Q: What are the target and the starting design?

A: The target is a putative endonuclease from Bacteroidota, possibly a single domain of it, and the binder is a 113-residue nanobody. All structures and effects on binding here are a prediction model's estimates, presumably reasonable but not measured.

Target: MYFVYIIFSTSHHRYYIGQTQDFDDRIIRHNSGYEKSTFPYRPWVLKCLITKTSRSEAMLLEKKLKNLNKQRLEMFIEKYGGRDEA

Starting nanobody: EVQLVESGGGVVQPGGSLRLSCVASRITLRNRVVAWYRQTPGNQRDWLATIEFNDRTVYADSVKGRFTVSRDNAKNTVYLQMNSLRPEDTALYYCRDIVRNYWGQGTLVTVSS

This is the structural model for those sequences.
């Protein structure tokens, strides 16, 4: 089982897309500074988490999402992402 | 303290059905990514199914077409409907909040003649 995720920098208003088998560990690593590419843009919040049954399907979705412009990515998040809740 | 509690396990004959429940305390399961797993003795927990933020569902091939995940927000409950049960479905069944890594204690399902 694999997760494809979209996280958002609240301070810099930018997205990051990745995949992992352990999302709870991975988001901690992004926010604690162990990931060089995402370190300058902390904190990160989860916007979308998609489950895939194979690594190849997860890699394919990750690539497709990375090729979307911001508007198309936000449309994806609206359809498949989490809703705001207090 | 946050707790997930599975229930609905029991003994059933092959071909039978059971509905498992996952109830949360102190957190809502609304808009959470919740997954079902099962475990046999001496083995790792196997992923079965996930209900995603927007109630989209994804299934492992071994259970696709026989198991269905659903959510009832009014009861703060996620369900696993298990149909056409087989002896190899005998296991301890767990629910998990994927993002926060909370697990329940498990509920035992035995499929036996």
């Amino acid at each position: 089982m694999y997760f494809v995720y979209i996280i958002f920098s609240t301070s810099h208003h930018r997205y990051y897309i990745g995949q992992t088998q352990d999302f709870d560990d991975r988001i901690i690593r992004h926010n604690s500074g162990y990931e060089k590419s995402t370190f300058p843009y902390r904190p990160w919040v989860l916007k979308c988490l998609i489950t895939k049954t194979s690594r190849s399907e997860a890699m394919l979705l990750e690539k497709k999402l990375k090729n979307l412009n911001k508007q198309r990515l936000e449309m994806f998040i609206e359809k498949y992402g989490g809703r705001d809740e207090a | 303290e946050v707790q997930l509690v599975e229930s609905g396990g029991g003994v059933v004959q092959p071909g039978g059905s059971l509905r498992l429940s996952c109830v949360a305390s102190r957190i809502t399961l609304r808009n959470r990514v919740v997954a079902w797993y099962r475990q046999t003795p001496g083995n790792q927990r196997d992923w079965l199914a996930t209900i995603e933020f927007n109630d989209r569902t994804v299934y492992a091939d071994s259970v696709k077409g026989r198991f269905t995940v659903s959510r009832d927000n009014a009861k703060n409950t996620v369900y696993l409907q298990m149909n056409s049960l087989r002896p190899e479905d005998t296991a301890l069944y767990y629910c998990r909040d994927i993002v926060r890594n909370y697990w329940g204690q498990g509920t035992l399902v035995t499929v036996s003649s």

Q: How does it sit?

A: Numbering runs sequentially along each chain, without an antibody scheme. The binder's CDR2 loop lies against the target's L46–K52 strand and K79–G82 stretch, while CDR3 meets target F3, F23, D24 and L46. Binder V33 in CDR1 rests on target L49, and framework W47 on target M1, T51 and T53. This design is the baseline until a variant improves on it.

Q: What happens with the binder substitutions F53->N, R96->K and I98->V?

A: F53 in CDR2 lies against target L46, C48, L49, G81 and G82. In CDR3, R96 forms a salt bridge with target D24, and I98 touches target F3. The variant is predicted to destabilize the complex and has no reliable pose. Lost nonpolar surface may be responsible, but the effects cannot be separated.

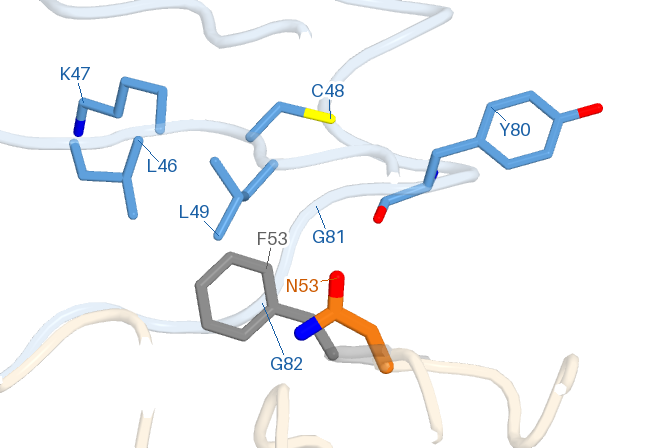
F53->N near target L46–L49 and Y80–G82, with the old side chain gray, the new one orange and target residues blue. The close-ups each come from a single predicted structure, whose polar contacts are dashed; the text follows the consensus of the predictions, so the two can differ.

Q: And R30->K, Y59->F and N101->R?

A: R30 in CDR1 only grazes target E85, as Y59 in CDR2 does target T53. N101 in CDR3 hydrogen-bonds to target D24. Together they are predicted to stabilize the complex, and this becomes the baseline. R101 forms salt bridges with target D24 and D25 and leans on I28. K30 has no lasting contact, F59 remains marginal, and F53 loses target L49. A positive charge beside an acidic helix is the likeliest explanation, though it is not isolated.

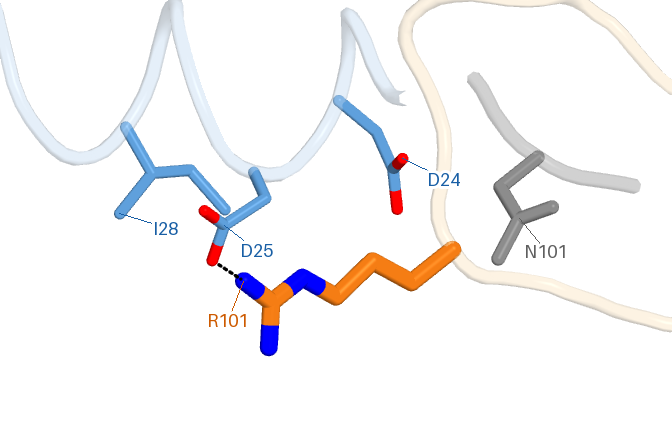
N101->R beside target D24, D25 and I28.

Q: What about F53->G alone?

A: The ring sits against target L46, C48, G81 and G82. Removing it is predicted to destabilize the complex greatly, leaving no dependable pose. Glycine probably leaves a gap between the target's strand and loop, and may loosen CDR2.

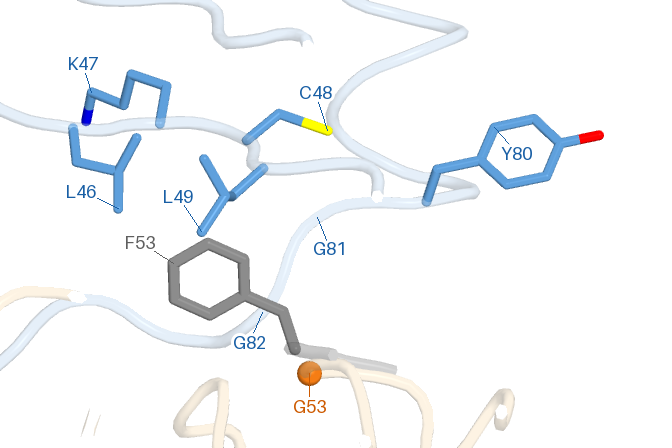
F53->G near target L46–L49 and Y80–G82.

Q: How do E52->V and V58->L fare?

A: Both are in CDR2. E52 rests on target I50 and hydrogen-bonds to T51, including its backbone, while V58 also touches T51. The prediction is a much less stable complex, with an uncertain pose. Valine's side chain cannot make those hydrogen bonds, and leucine may crowd T51; either could be the cause.

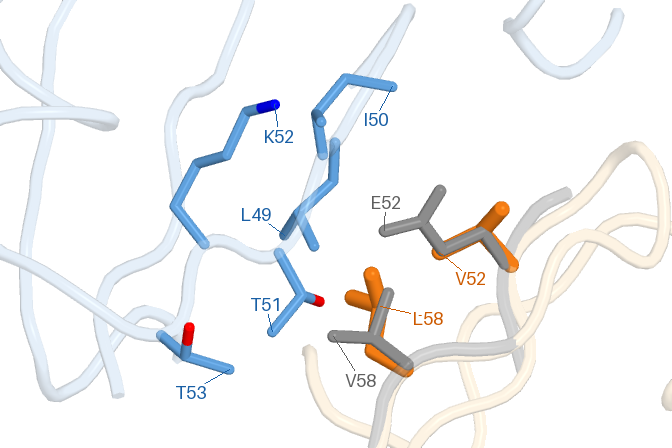
E52->V and V58->L, laid onto the earlier design's pose, along target L49–T53.

Q: And F53->W with R101->W?

A: F53 spans the target's strand and glycine pair, and R101 pairs with target D24 and D25. The tryptophans are predicted to destabilize the complex severely, and no clear placement emerges. The larger ring may not fit at 53, while position 101 gives up its charge.

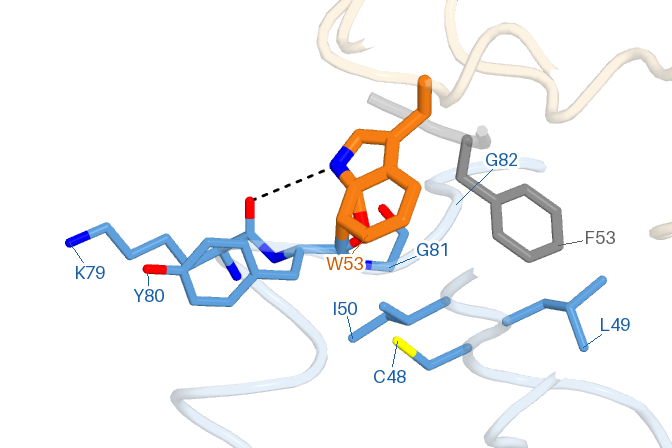
F53->W near target C48–I50 and K79–G82.

Q: What does F53->I do alongside V99->F?

A: F53 has the same partners, and V99 in CDR3 touches target F23. A large loss of stability is predicted, without a trustworthy pose. Branched isoleucine may be a poor stand-in for a flat ring, or phenylalanine may be too bulky at 99.

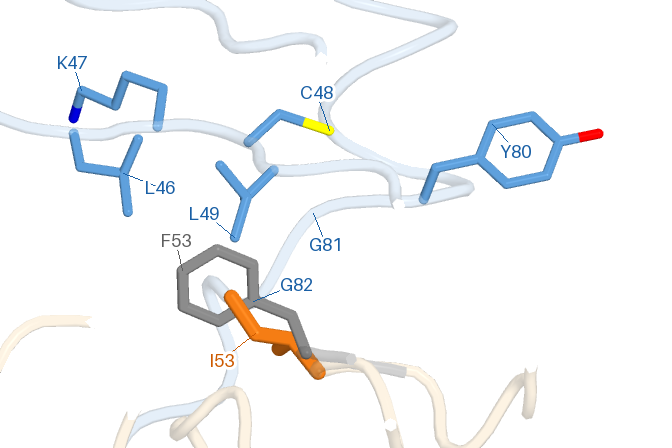
F53->I near target L46–L49 and Y80–G82.

Q: And I98->L by itself?

A: I98 rests on target F3. Although leucine is an isomer of isoleucine, the swap is predicted to destabilize the complex sharply, and the pose becomes unreliable. Moving the branch point may spoil a close fit or alter CDR3's shape, which suggests that greasiness alone is not enough here.

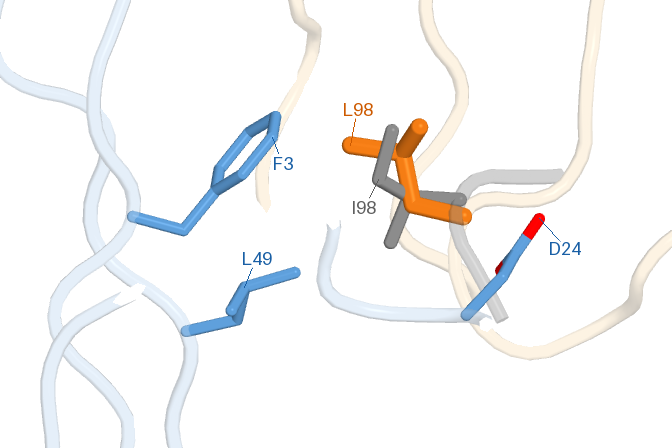
I98->L near target F3, D24 and L49.

Q: What about K30->R and N54->K?

A: K30 has no persistent partner, and N54 in CDR2 only brushes target K79 and Y80. This pair is predicted to stabilize the complex greatly and becomes the baseline. R30, the starting residue restored, makes no lasting contact either. K54 lies along target K79 and Y80 and hydrogen-bonds to the backbone of E78 and G81. Carbonyl oxygens are exposed where a helix ends, and lysine's long, positive side chain probably caps them.

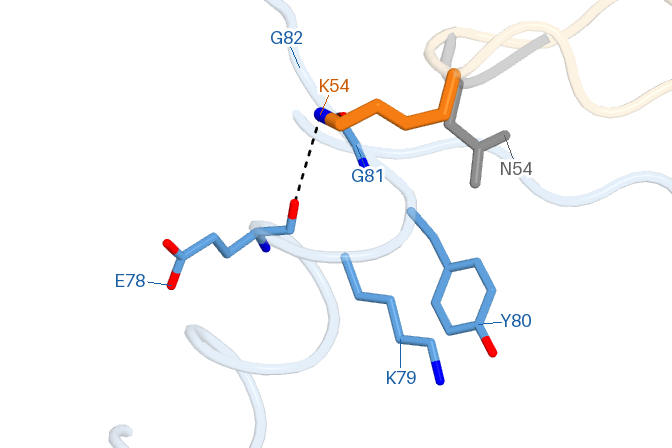
N54->K beside target E78–G82.

Q: How about V99->I with R101->D?

A: V99 touches target F23, and R101 touches D24, D25 and I28. The variant is predicted to destabilize the complex. I99 shifts to target L46 and D84, D101 sits close to the like-charged D24, and K54 loses target K79. Binder R32 and R100 gain salt bridges with target D84, and R32 bonds to the E85 backbone. These gains apparently fail to offset the likely cost of reversing the charge at 101.

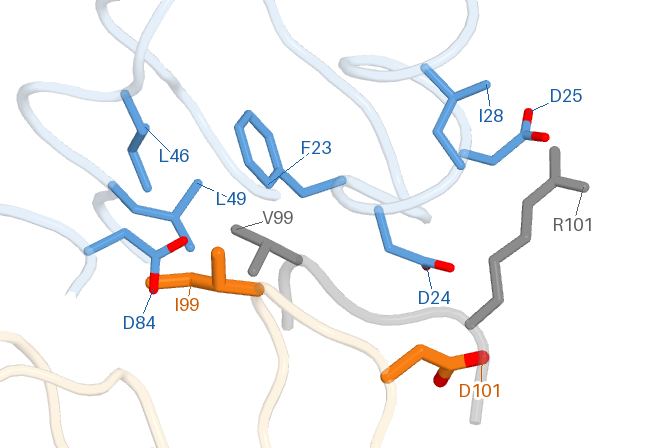
V99->I and R101->D near target F23, D24, D25, I28, L46 and D84.

Q: And V99->T alone?

A: Here too, valine starts against target F23. Threonine is predicted to stabilize the complex, giving a new baseline. It keeps F23, while binder N31 in CDR1 now rests on target G82 and R83 and hydrogen-bonds to the R83 backbone. K54 loses target K79, and R101 loses its salt bridge to D24 but keeps D25. A small shift in pose may bring CDR1 closer, but the local contacts do not explain the gain.

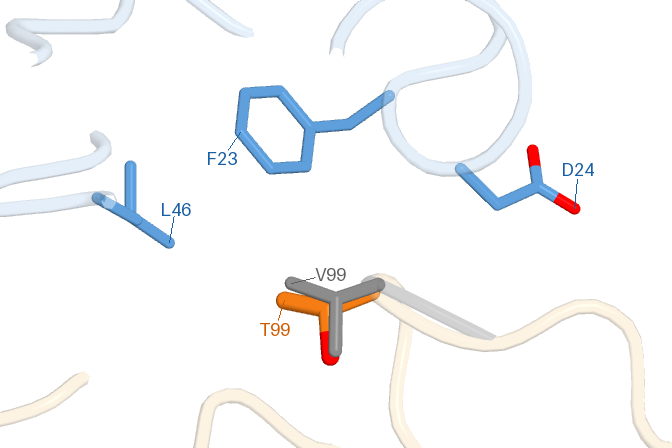
V99->T near target F23, D24 and L46.

Q: What follows from F53->I with R96->Q?

A: F53 touches target L46, C48, G81 and G82, and R96 pairs with D24. The complex is predicted to be far less stable, with no convincing pose. Both the ring and the salt bridge disappear, so either loss could account for it.

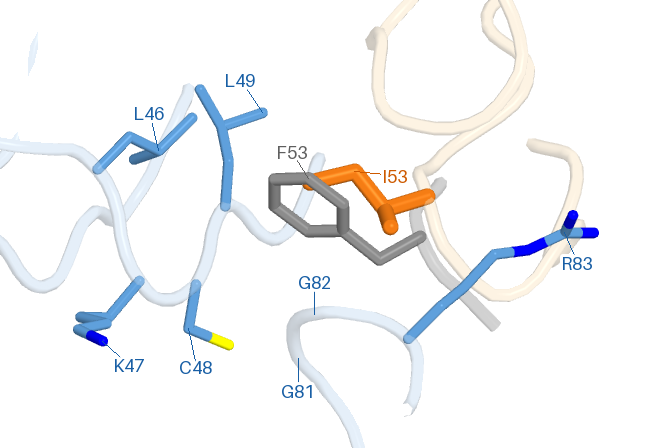
F53->I near target L46–L49 and G81–R83.

Q: And K54->N?

A: K54 bonds to the backbone of target E78 and G81 and lies on Y80. Returning to asparagine is predicted to destabilize the complex. N54 keeps only Y80, probably because it is too short to make the same bonds. This single substitution supports crediting lysine with at least part of the earlier gain.

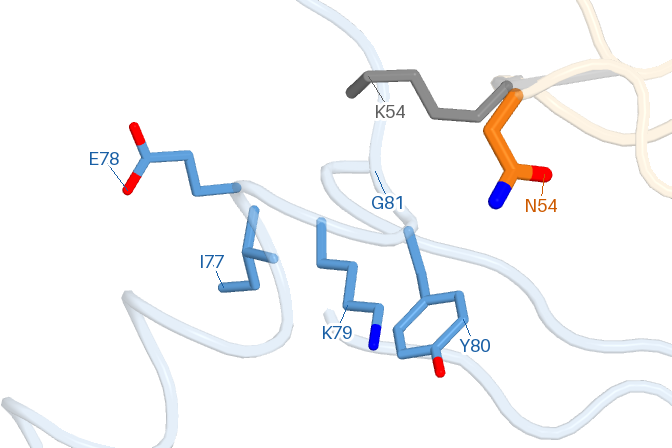
K54->N beside target I77–G81.

Q: What about F53->M, V58->G and R96->Y?

A: The old residues meet the target's strand and glycine pair, T51, and D24, respectively. Replacing them is predicted to destabilize the complex heavily, and the binder cannot be placed with confidence. Packing and charge change at once, so no single cause stands out.

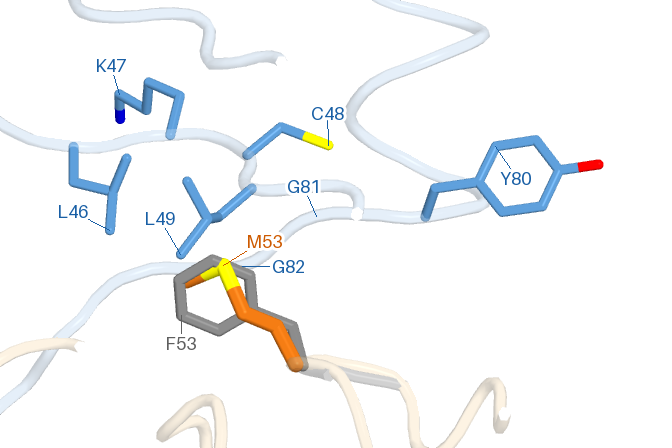
F53->M near target L46–L49 and Y80–G82.

Q: And F53->M with R96->L?

A: Again F53 covers target L46, C48, G81 and G82, and R96 pairs with D24. A large destabilization is predicted. M53 keeps the ring's partners and adds target K47, but L96 finds no regular partner, and N31 loses target G82 and R83. The missing salt bridge is a plausible cause, though methionine may also fit less snugly.

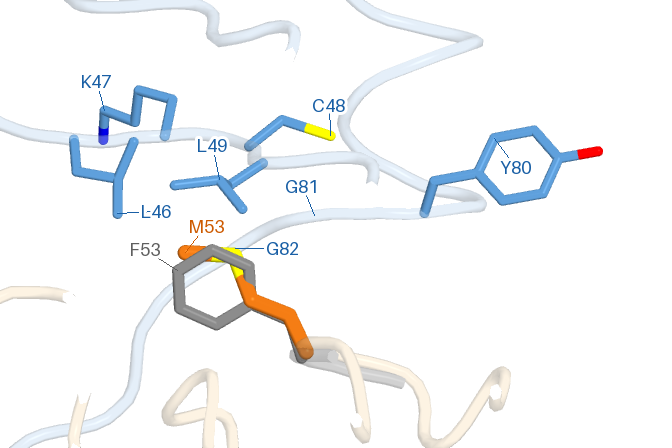
F53->M beside target L46–L49 and Y80–G82.

Q: What does T99->Q do?

A: T99 touches target F23. Glutamine is predicted to leave stability about unchanged, so the baseline keeps threonine. Q99 retains F23 and also reaches target L46, suggesting room for a longer polar side chain, though the added contact brings no evident benefit.

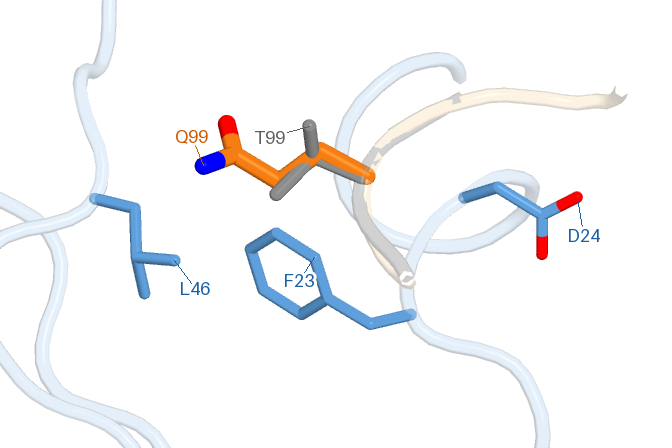
T99->Q near target F23, D24 and L46.

Q: And K54->H with R101->M?

A: K54 bonds to the backbone of target E78 and G81, while R101 lies on D24 and I28 and pairs with D25. These substitutions are predicted to destabilize the complex substantially. H54 stays on Y80 and bonds to the K79 and G81 backbone. M101 keeps the packing but loses the salt bridge, and N31 no longer packs against target G82 and R83. With so much contact preserved, the loss of positive charge is a reasonable suspect.

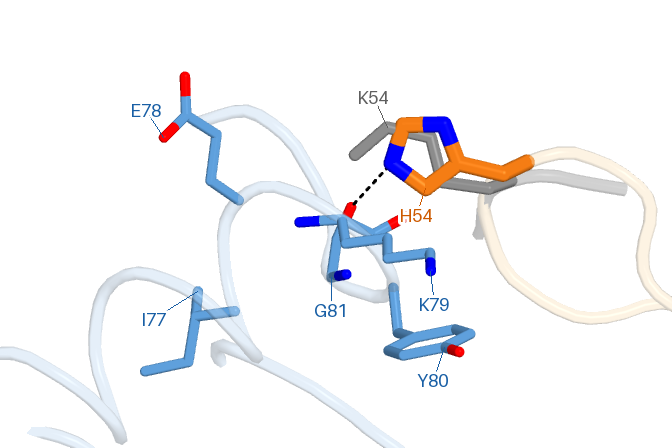
K54->H beside target I77–G81.

Q: Which design is best overall?

A: The one carrying N54->K, Y59->F, V99->T and N101->R. Its modelled interface is confident, and it is predicted to form a far more stable complex than the start.

Final nanobody: EVQLVESGGGVVQPGGSLRLSCVASRITLRNRVVAWYRQTPGNQRDWLATIEFKDRTVFADSVKGRFTVSRDNAKNTVYLQMNSLRPEDTALYYCRDITRRYWGQGTLVTVSS

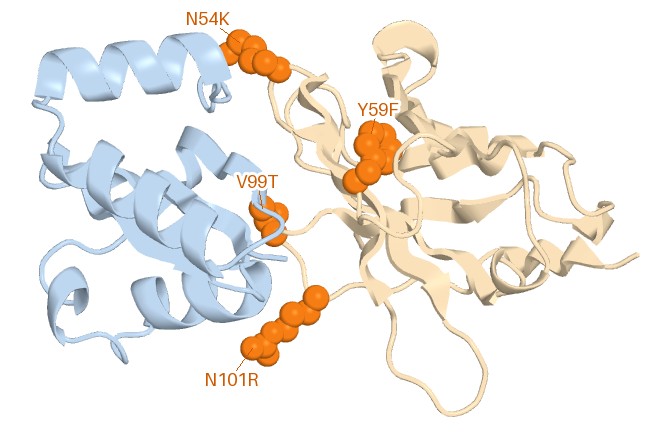
The final complex, with the target pale blue, the binder pale orange and side chains that differ from the start as orange spheres.

Q: What does this target want from a binder?

A: The predictions favor phenylalanine at binder position 53, between the target's strand and G81–G82, and isoleucine at 98, which in the final model meets target F3, F23 and L49. They favor lysine at 54 for the backbone at the helix end, and arginines at 96 and 101 facing target D24 and D25, though neither arginine is changed alone. Position 99 suits threonine or glutamine against target F23. E52 and V58, changed only in combinations, appear worth keeping beside target T51, while N31, V33 and W47 supply further contacts.

The predictions argue against replacing the ring at 53, reshaping 98 even subtly, shortening 54 to asparagine, or putting neutral or acidic side chains in place of the arginines opposite the acidic helix.